# Tuning a two-helix minibinder against a bacterial GxxExxY protein

The target, a bacterial GxxExxY protein: MKNELLFKNEVYAIVGAALEVHNVLGYGLHEKAYENALVHEFVLRRIPFEQQPRFPVIYKEVTVAEFIPDLIAFRQVIVDTKVIDQITDYERGQILNYLHITGLQVGLLLNFKHQRLQWERLVLSSRTISKPTTNERE

The starting binder, 64 residues long: DEETKRRYIRQIIRMIQRLIAKLARLISELSSSSSGSERRRIREEIRDVISQIKQALEFLIDML

Here is the predicted structure of the unmutated complex.
Amino acid sequence: MKNELLFKNEVYAIVGAALEVHNVLGYGLHEKAYENALVHEFVLRRIPFEQQPRFPVIYKEVTVAEFIPDLIAFRQVIVDTKVIDQITDYERGQILNYLHITGLQVGLLLNFKHQRLQWERLVLSSRTISKPTTNERE
Amino acid sequence: DEETKRRYIRQIIRMIQRLIAKLARLISELSSSSSGSERRRIREEIRDVISQIKQALEFLIDML
Repeated sequence: MKNELLFKNEVYAIVGAALEVHNVLGYGLHEKAYENALVHEFVLRRIPFEQQPRFPVIYKEVTVAEFIPDLIAFRQVIVDTKVIDQITDYERGQILNYLHITGLQVGLLLNFKHQRLQWERLVLSSRTISKPTTNERE
Repeated sequence: DEETKRRYIRQIIRMIQRLIAKLARLISELSSSSSGSERRRIREEIRDVISQIKQALEFLIDML
């Protein structure tokens, strides 16, 4: 399965919106400000989304927990907004777990902490977990 | 879908145009400023806008 080709345009639409948010707001705000601004930008760009959707964690037909990603865009891409010094395997692991629970294949981490927007695409695969190209450019 | 890709490209190009306009305003503001602390602040903003333009251009190249 070529998960990296799936939703490529959708990921670009989301990152483009995040770039606009980051360019207008700059760094130094709390995560919720960036999440809410991204939601508004999605409305302006007619990107379909759900904010804070709830997903049950099922074990042998019993709900044992719920998890709540920040956003799902295009009903297919989990989008998580962060304000952290760097993206680590902890954040990547959370997204991959979200993908397992929801059955979705593509997740997107957006970090607004620094002067440049940092973003990573994560894909769920039966054989490998790929890291997208990081856009840290100096 | 080629029509969708062209729409996203136009959005990025408009973003770059706004950033260039902001850069021009900051350069004009710097040339008329006499305060050392104000000039340092304006130069920092110029650096930030240049970085934003670079990132937008790199993202545009990625989309092509």

The site centred on a helical stretch of the target, with Y12, V15, G16 and L19 lying among the polar N9, E20 and N23. R45, Q115, R116 and L117 lay nearby. The binder approached with both helices, the first presenting Y8, M15 and R18, the second D48, Q52, Q55, E58 and F59. Nothing was measured in a lab; every structure and outcome here was computed.

## The hydrophobic centre and its borders

Round 1 changed Q to I at position 11, M to K at 15 and Q to N at 52, and predicted affinity was far lower. The binder's M15 had rested on target L19 and E20, and Q52 on target N23. No reliable pose emerged. Putting a charge beside a leucine may have been costly, but three simultaneous changes left the cause open.

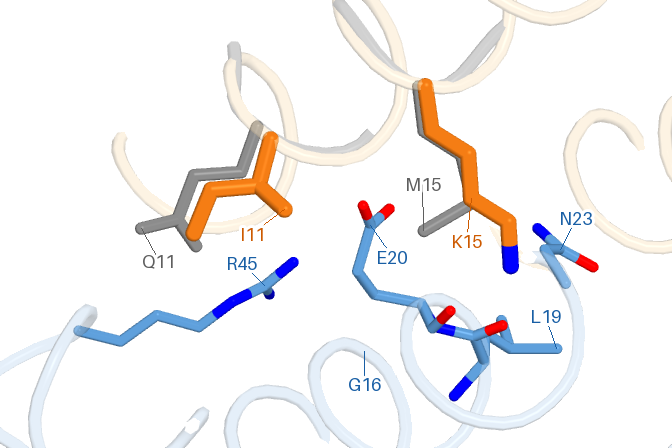
M to K at 15 and Q to I at 11, overlaid on the earlier pose near target L19, E20 and R45, with old side chains gray, new ones orange and target residues blue. The close-ups each come from a single predicted structure, whose polar contacts are dashed; the text goes by what most predictions agree on, which may be fewer bonds.

Round 2 combined Q to M at position 11, I to T at 12 and F to N at 59. It came out far behind in the prediction, with no dependable placement. The binder's F59 had covered target Y12, V15, G16 and L19, a largely nonpolar patch that a small, polar asparagine would probably suit poorly.

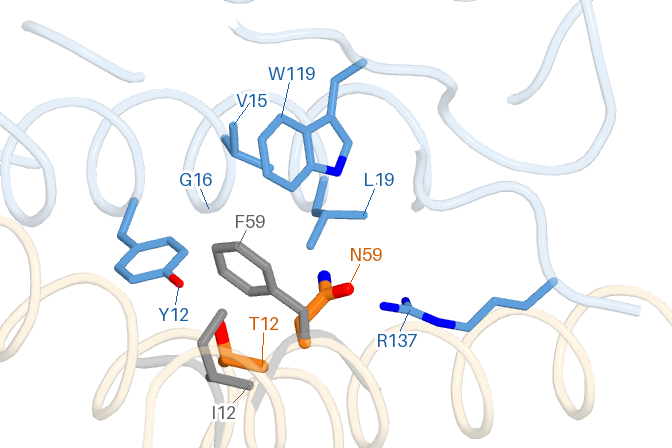
F to N at 59 and I to T at 12, overlaid on the earlier pose near target Y12, V15, G16 and L19.

With E to T at position 58 in round 3, the modelled interaction got weaker. The glutamate had formed a salt bridge with target R116, whereas the short, uncharged threonine kept no steady contact. The charge pair apparently mattered.

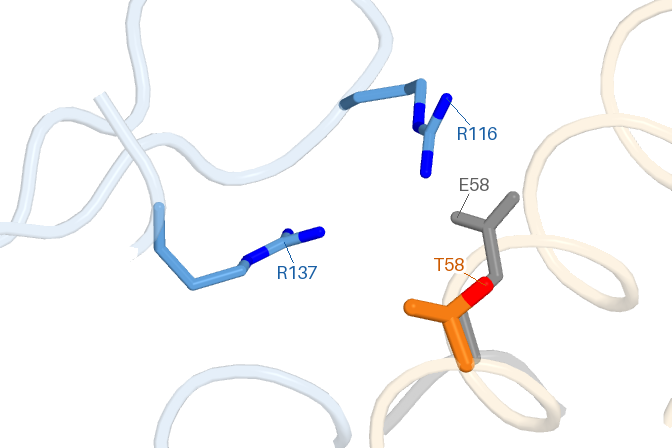
E to T at 58, with target R116.

Round 4, Y to F at position 8, was predicted to be harmful. Both rings lay against target N9 and A13, so the contacts did not explain why removing a hydroxyl hurt.

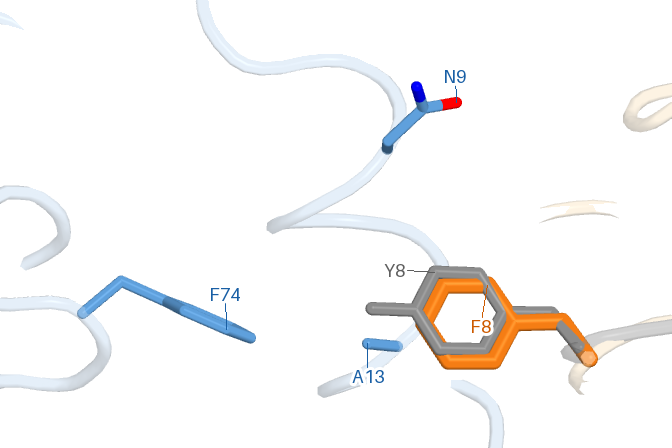
Y to F at 8, with target N9, A13 and F74.

Round 5 made Y to I at position 8, Q to E at 52 and F to M at 59, and was expected to give a much weaker binder. The model found no convincing pose. Two aromatic rings had left the interface and a charge had replaced the amide beside target N23; any of these could have contributed.

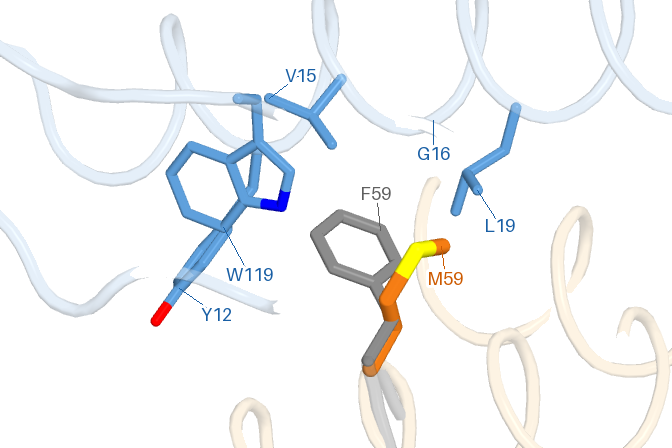
F to M at 59, overlaid on the earlier pose near target Y12, V15, G16 and L19.

## The edge by Q115 and the patch around Y12

In round 6, D to I at position 48 came out ahead in the prediction and became the best design so far. The aspartate had hydrogen-bonded to target Q115, which the isoleucine only grazed. Meanwhile, the binder's K54 no longer sat close to the like-charged target R116. Relief of that repulsion may have outweighed the lost hydrogen bond.

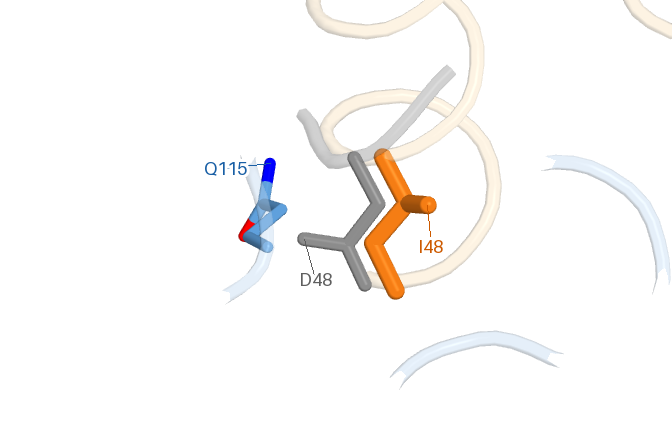
D to I at 48, with target Q115.

Round 7 added R to K at position 7, A to S at 56 and F to L at 59, and predicted affinity was lower. The binder's K7 brushed target R45, and S56 brushed target L19 and N23. L59 kept target Y12, V15 and L19 but lost G16 and W119, and a backbone hydrogen bond between binder D62 and target Y12 disappeared. Thinner coverage of the patch was one possible cause.

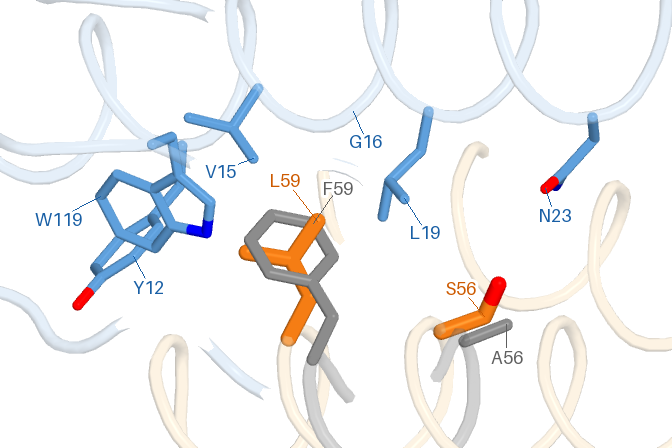
F to L at 59 and A to S at 56, with target Y12, V15, G16, L19, N23 and W119.

Round 8 brought together Y to F at position 8, A to Q at 24 and F to L at 59. The modelled interaction got stronger, and all three were carried forward. The binder's F8 now lay on target Y12 instead of N9 and A13, while L59 covered only Y12 and V15. D62 again lost its hydrogen bond, but binder D1 gained a backbone hydrogen bond with target E10, and T4 settled against target N9 and F74. Q24 made no lasting contact. Both F8 and L59 had appeared in losing rounds, so their effects seemed to depend on the surrounding sequence.

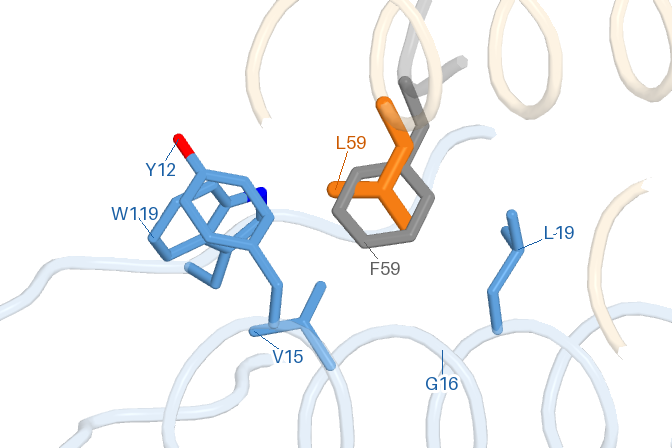
F to L at 59, with target Y12, V15, G16, L19 and W119.

## The surface between L19 and L117

Round 9 tried I to V at position 12, I to H at 48 and Q to W at 55. These were predicted to be very harmful, and the binder could not be placed with confidence. Its Q55 had lain against target L19 and R116 while hydrogen-bonding to the backbone of L117. A bulky tryptophan might not have fitted there.

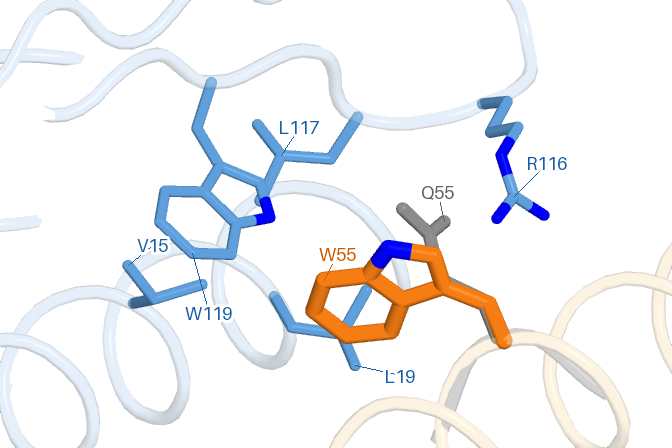
Q to W at 55, overlaid on the earlier pose near target L19, R116 and L117.

In round 10, F to M at position 8, L to Y at 19 and Q to Y at 55 came out far behind in the prediction, also without a trustworthy pose. The binder's F8 had contacted target Y12, and its own L19 had just reached target N23. A second loss with a ring at 55 suggested that glutamine's slim shape and amide mattered, though neither round isolated that position.

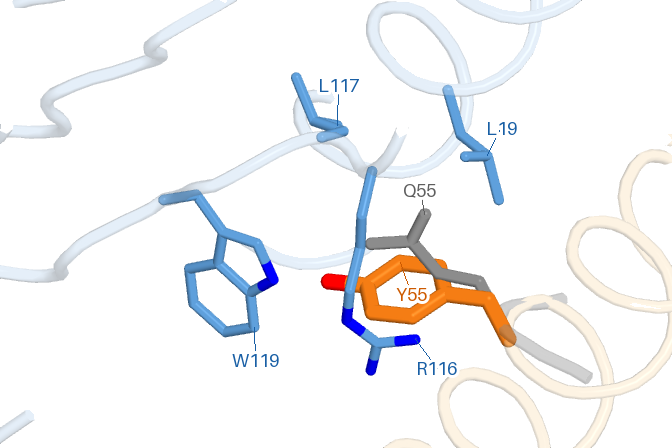
Q to Y at 55, overlaid on the earlier pose near target L19, R116 and L117.

## The first helix and its neighbours

Round 11 changed K to R at position 5, R to K at 7 and I to M at 12. Predicted affinity was higher, making this the best design so far. The binder's K7 hydrogen-bonded to the backbone of target R45, which the arginine had only skimmed. R5 touched target N9 more lightly than before, M12 grazed target G16 and L19, and binder M63 gained contact with target K8. The hydrogen bond plausibly helped, but K7 had not formed it in round 7, and no single change could be credited.

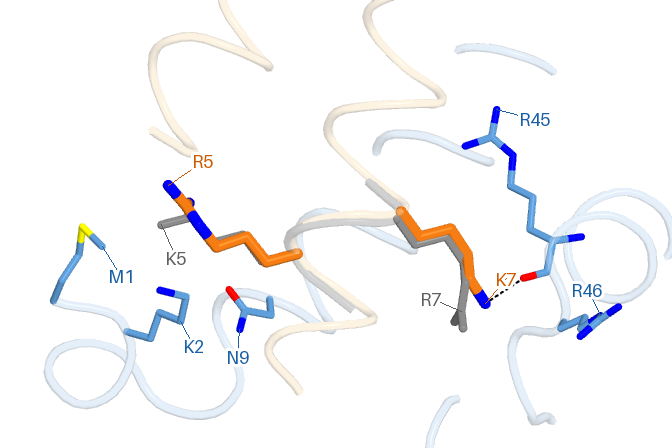
R to K at 7 and K to R at 5, with target N9, R45 and R46.

After R to I at position 5, F to L at 8 and L to Y at 59, round 12 was expected to be a weaker binder. I5 still brushed target N9, and L8 touched target Y12 and A13. Y59 spread over target Y12, V15, G16 and L19 and hydrogen-bonded to the backbone of Y12. However, binder D1, K7 and M63 lost their holds on target N9, R45 and K8, respectively. Local gains seemed to come at a price elsewhere.

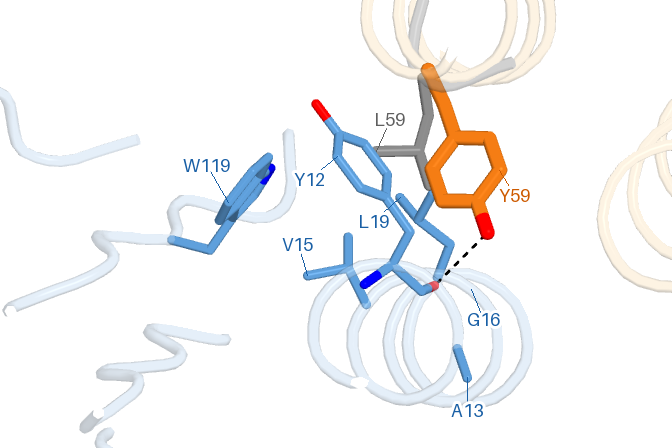
L to Y at 59, with target Y12, V15, G16 and L19.

Round 13 made R to F at position 18, L to F at 19 and L to V at 59, and the modelled interaction got much weaker. The binder took a different pose, with both new rings on target Y12 and F18 also against target K8 and N9. The salt bridge from binder R18 to target E20 was gone, and V59 had no steady contact.

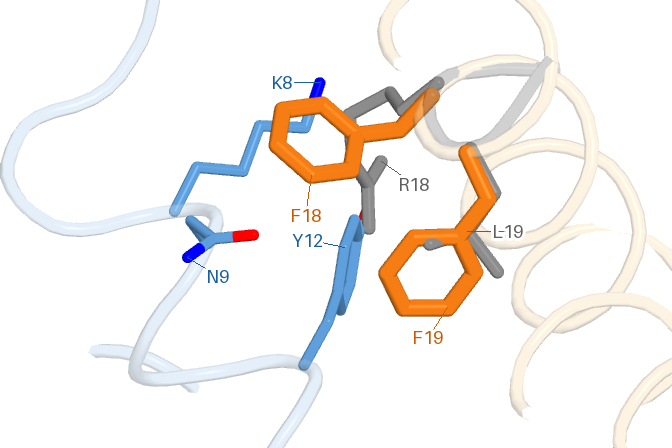
R to F at 18 and L to F at 19, with the old binder overlaid on the new pose near target K8, N9 and Y12.

For round 14, with F to Y at position 8, M to A at 15 and I to N at 48, predicted affinity was much lower and the pose uncertain. Alanine was probably too short to reach target L19 and E20 as methionine had, although the other two changes could have shared the blame.

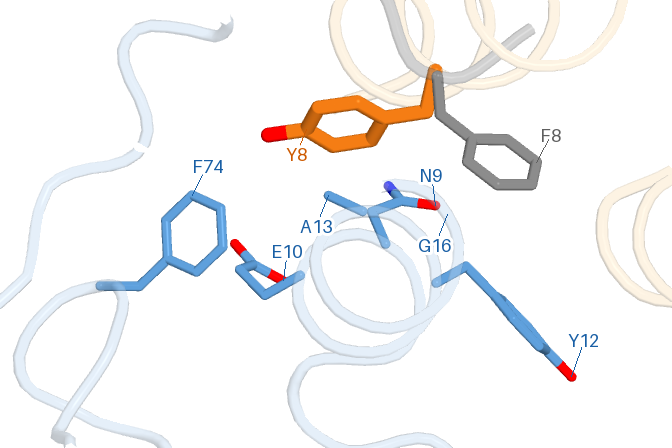
F to Y at 8, with target N9, Y12 and A13.

## The rim by N9, Q115 and E20

Round 15, T to K at position 4, I to V at 48 and S to A at 51, was predicted to be harmless but no better, and was not kept. The binder's K4 added a salt bridge to target E10, V48 sat more fully on target Q115, and A51 grazed Q115. The extra contacts brought no evident net gain.

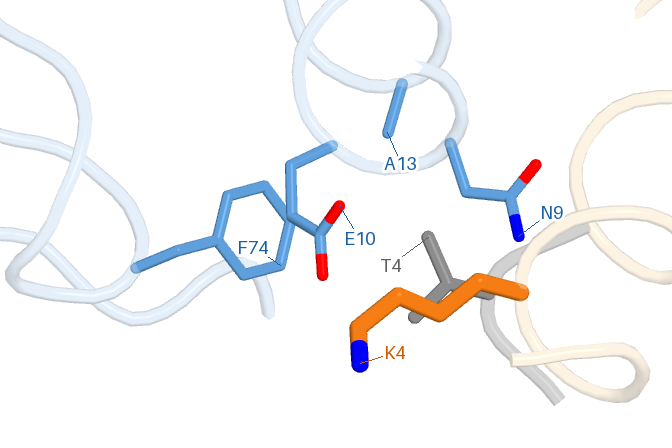
T to K at 4, with target N9, E10 and F74.

R to S at position 5 left predicted affinity about the same in round 16, so the arginine stayed. Both side chains only brushed target N9, suggesting little dependence on length or charge here.

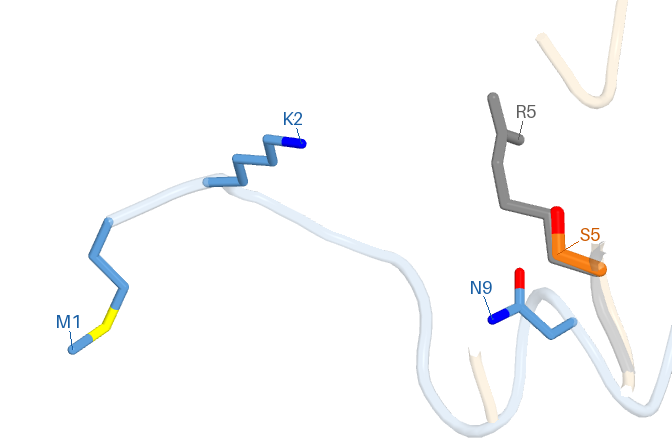
R to S at 5, with target N9.

Round 17, S to P at position 51, came out level in the prediction and was not adopted. Serine had lightly touched target Q115 and R116, and proline grazed only Q115. Proline often disrupts helices, so this tolerance deserved caution.

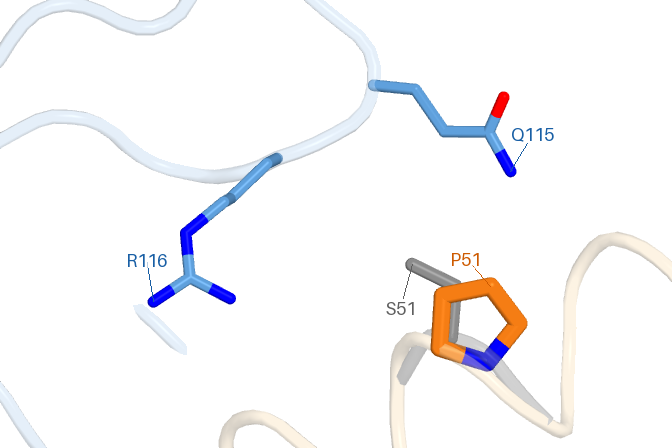
S to P at 51, with target Q115 and R116.

In round 18, R to M at position 18 was predicted to be very harmful. Methionine lost the salt bridge with target E20 and made no steady contact, while binder R5 moved closer against target N9. This lone change pointed to the charge pair as an anchor, consistent with round 13.

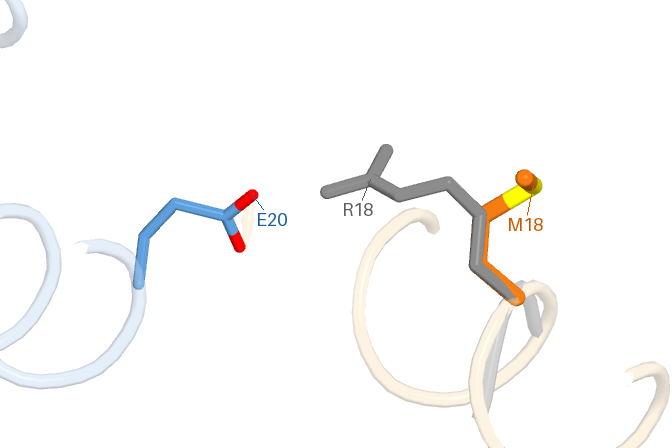
R to M at 18, with target E20.

## What this target wants from a binder

The best design overall came from round 11 and retained the changes of rounds 6 and 8. It had a confidently modelled interface and was expected to be a far stronger binder than the start.

Its sequence: DEETRRKFIRQMIRMIQRLIAKLQRLISELSSSSSGSERRRIREEIRIVISQIKQALELLIDML

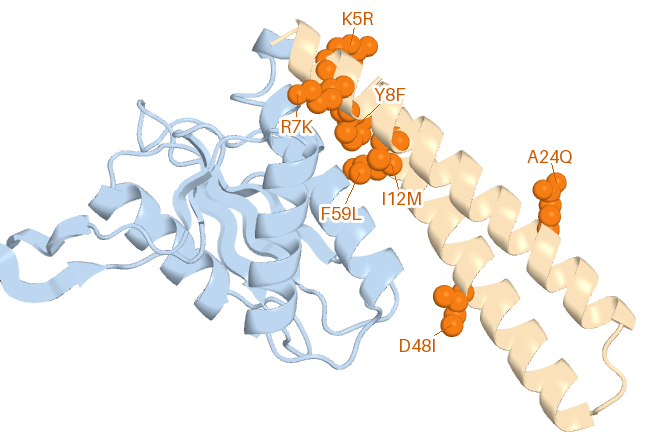
The whole final complex, with the target pale blue, the binder pale orange and side chains that differ from the start as orange spheres.

The predictions favored a nonpolar centre flanked by salt bridges. Single changes supported arginine at binder position 18 facing target E20, glutamate at 58 facing target R116, and isoleucine over aspartate at 48.

With less certainty, because the evidence came from combined changes, they favored phenylalanine at 8 together with leucine at 59 around target Y12, and methionine at 15 on target L19. Glutamine at 52 and 55 and lysine at 7 supplied hydrogen bonds to the target backbone at N23, L117 and R45, respectively. Binder positions 5 and 51 appeared tolerant.

Above all, the predictions argued against breaking either salt bridge. They also cautioned against large rings at 55, charged or tiny residues at 15, and small side chains at 59.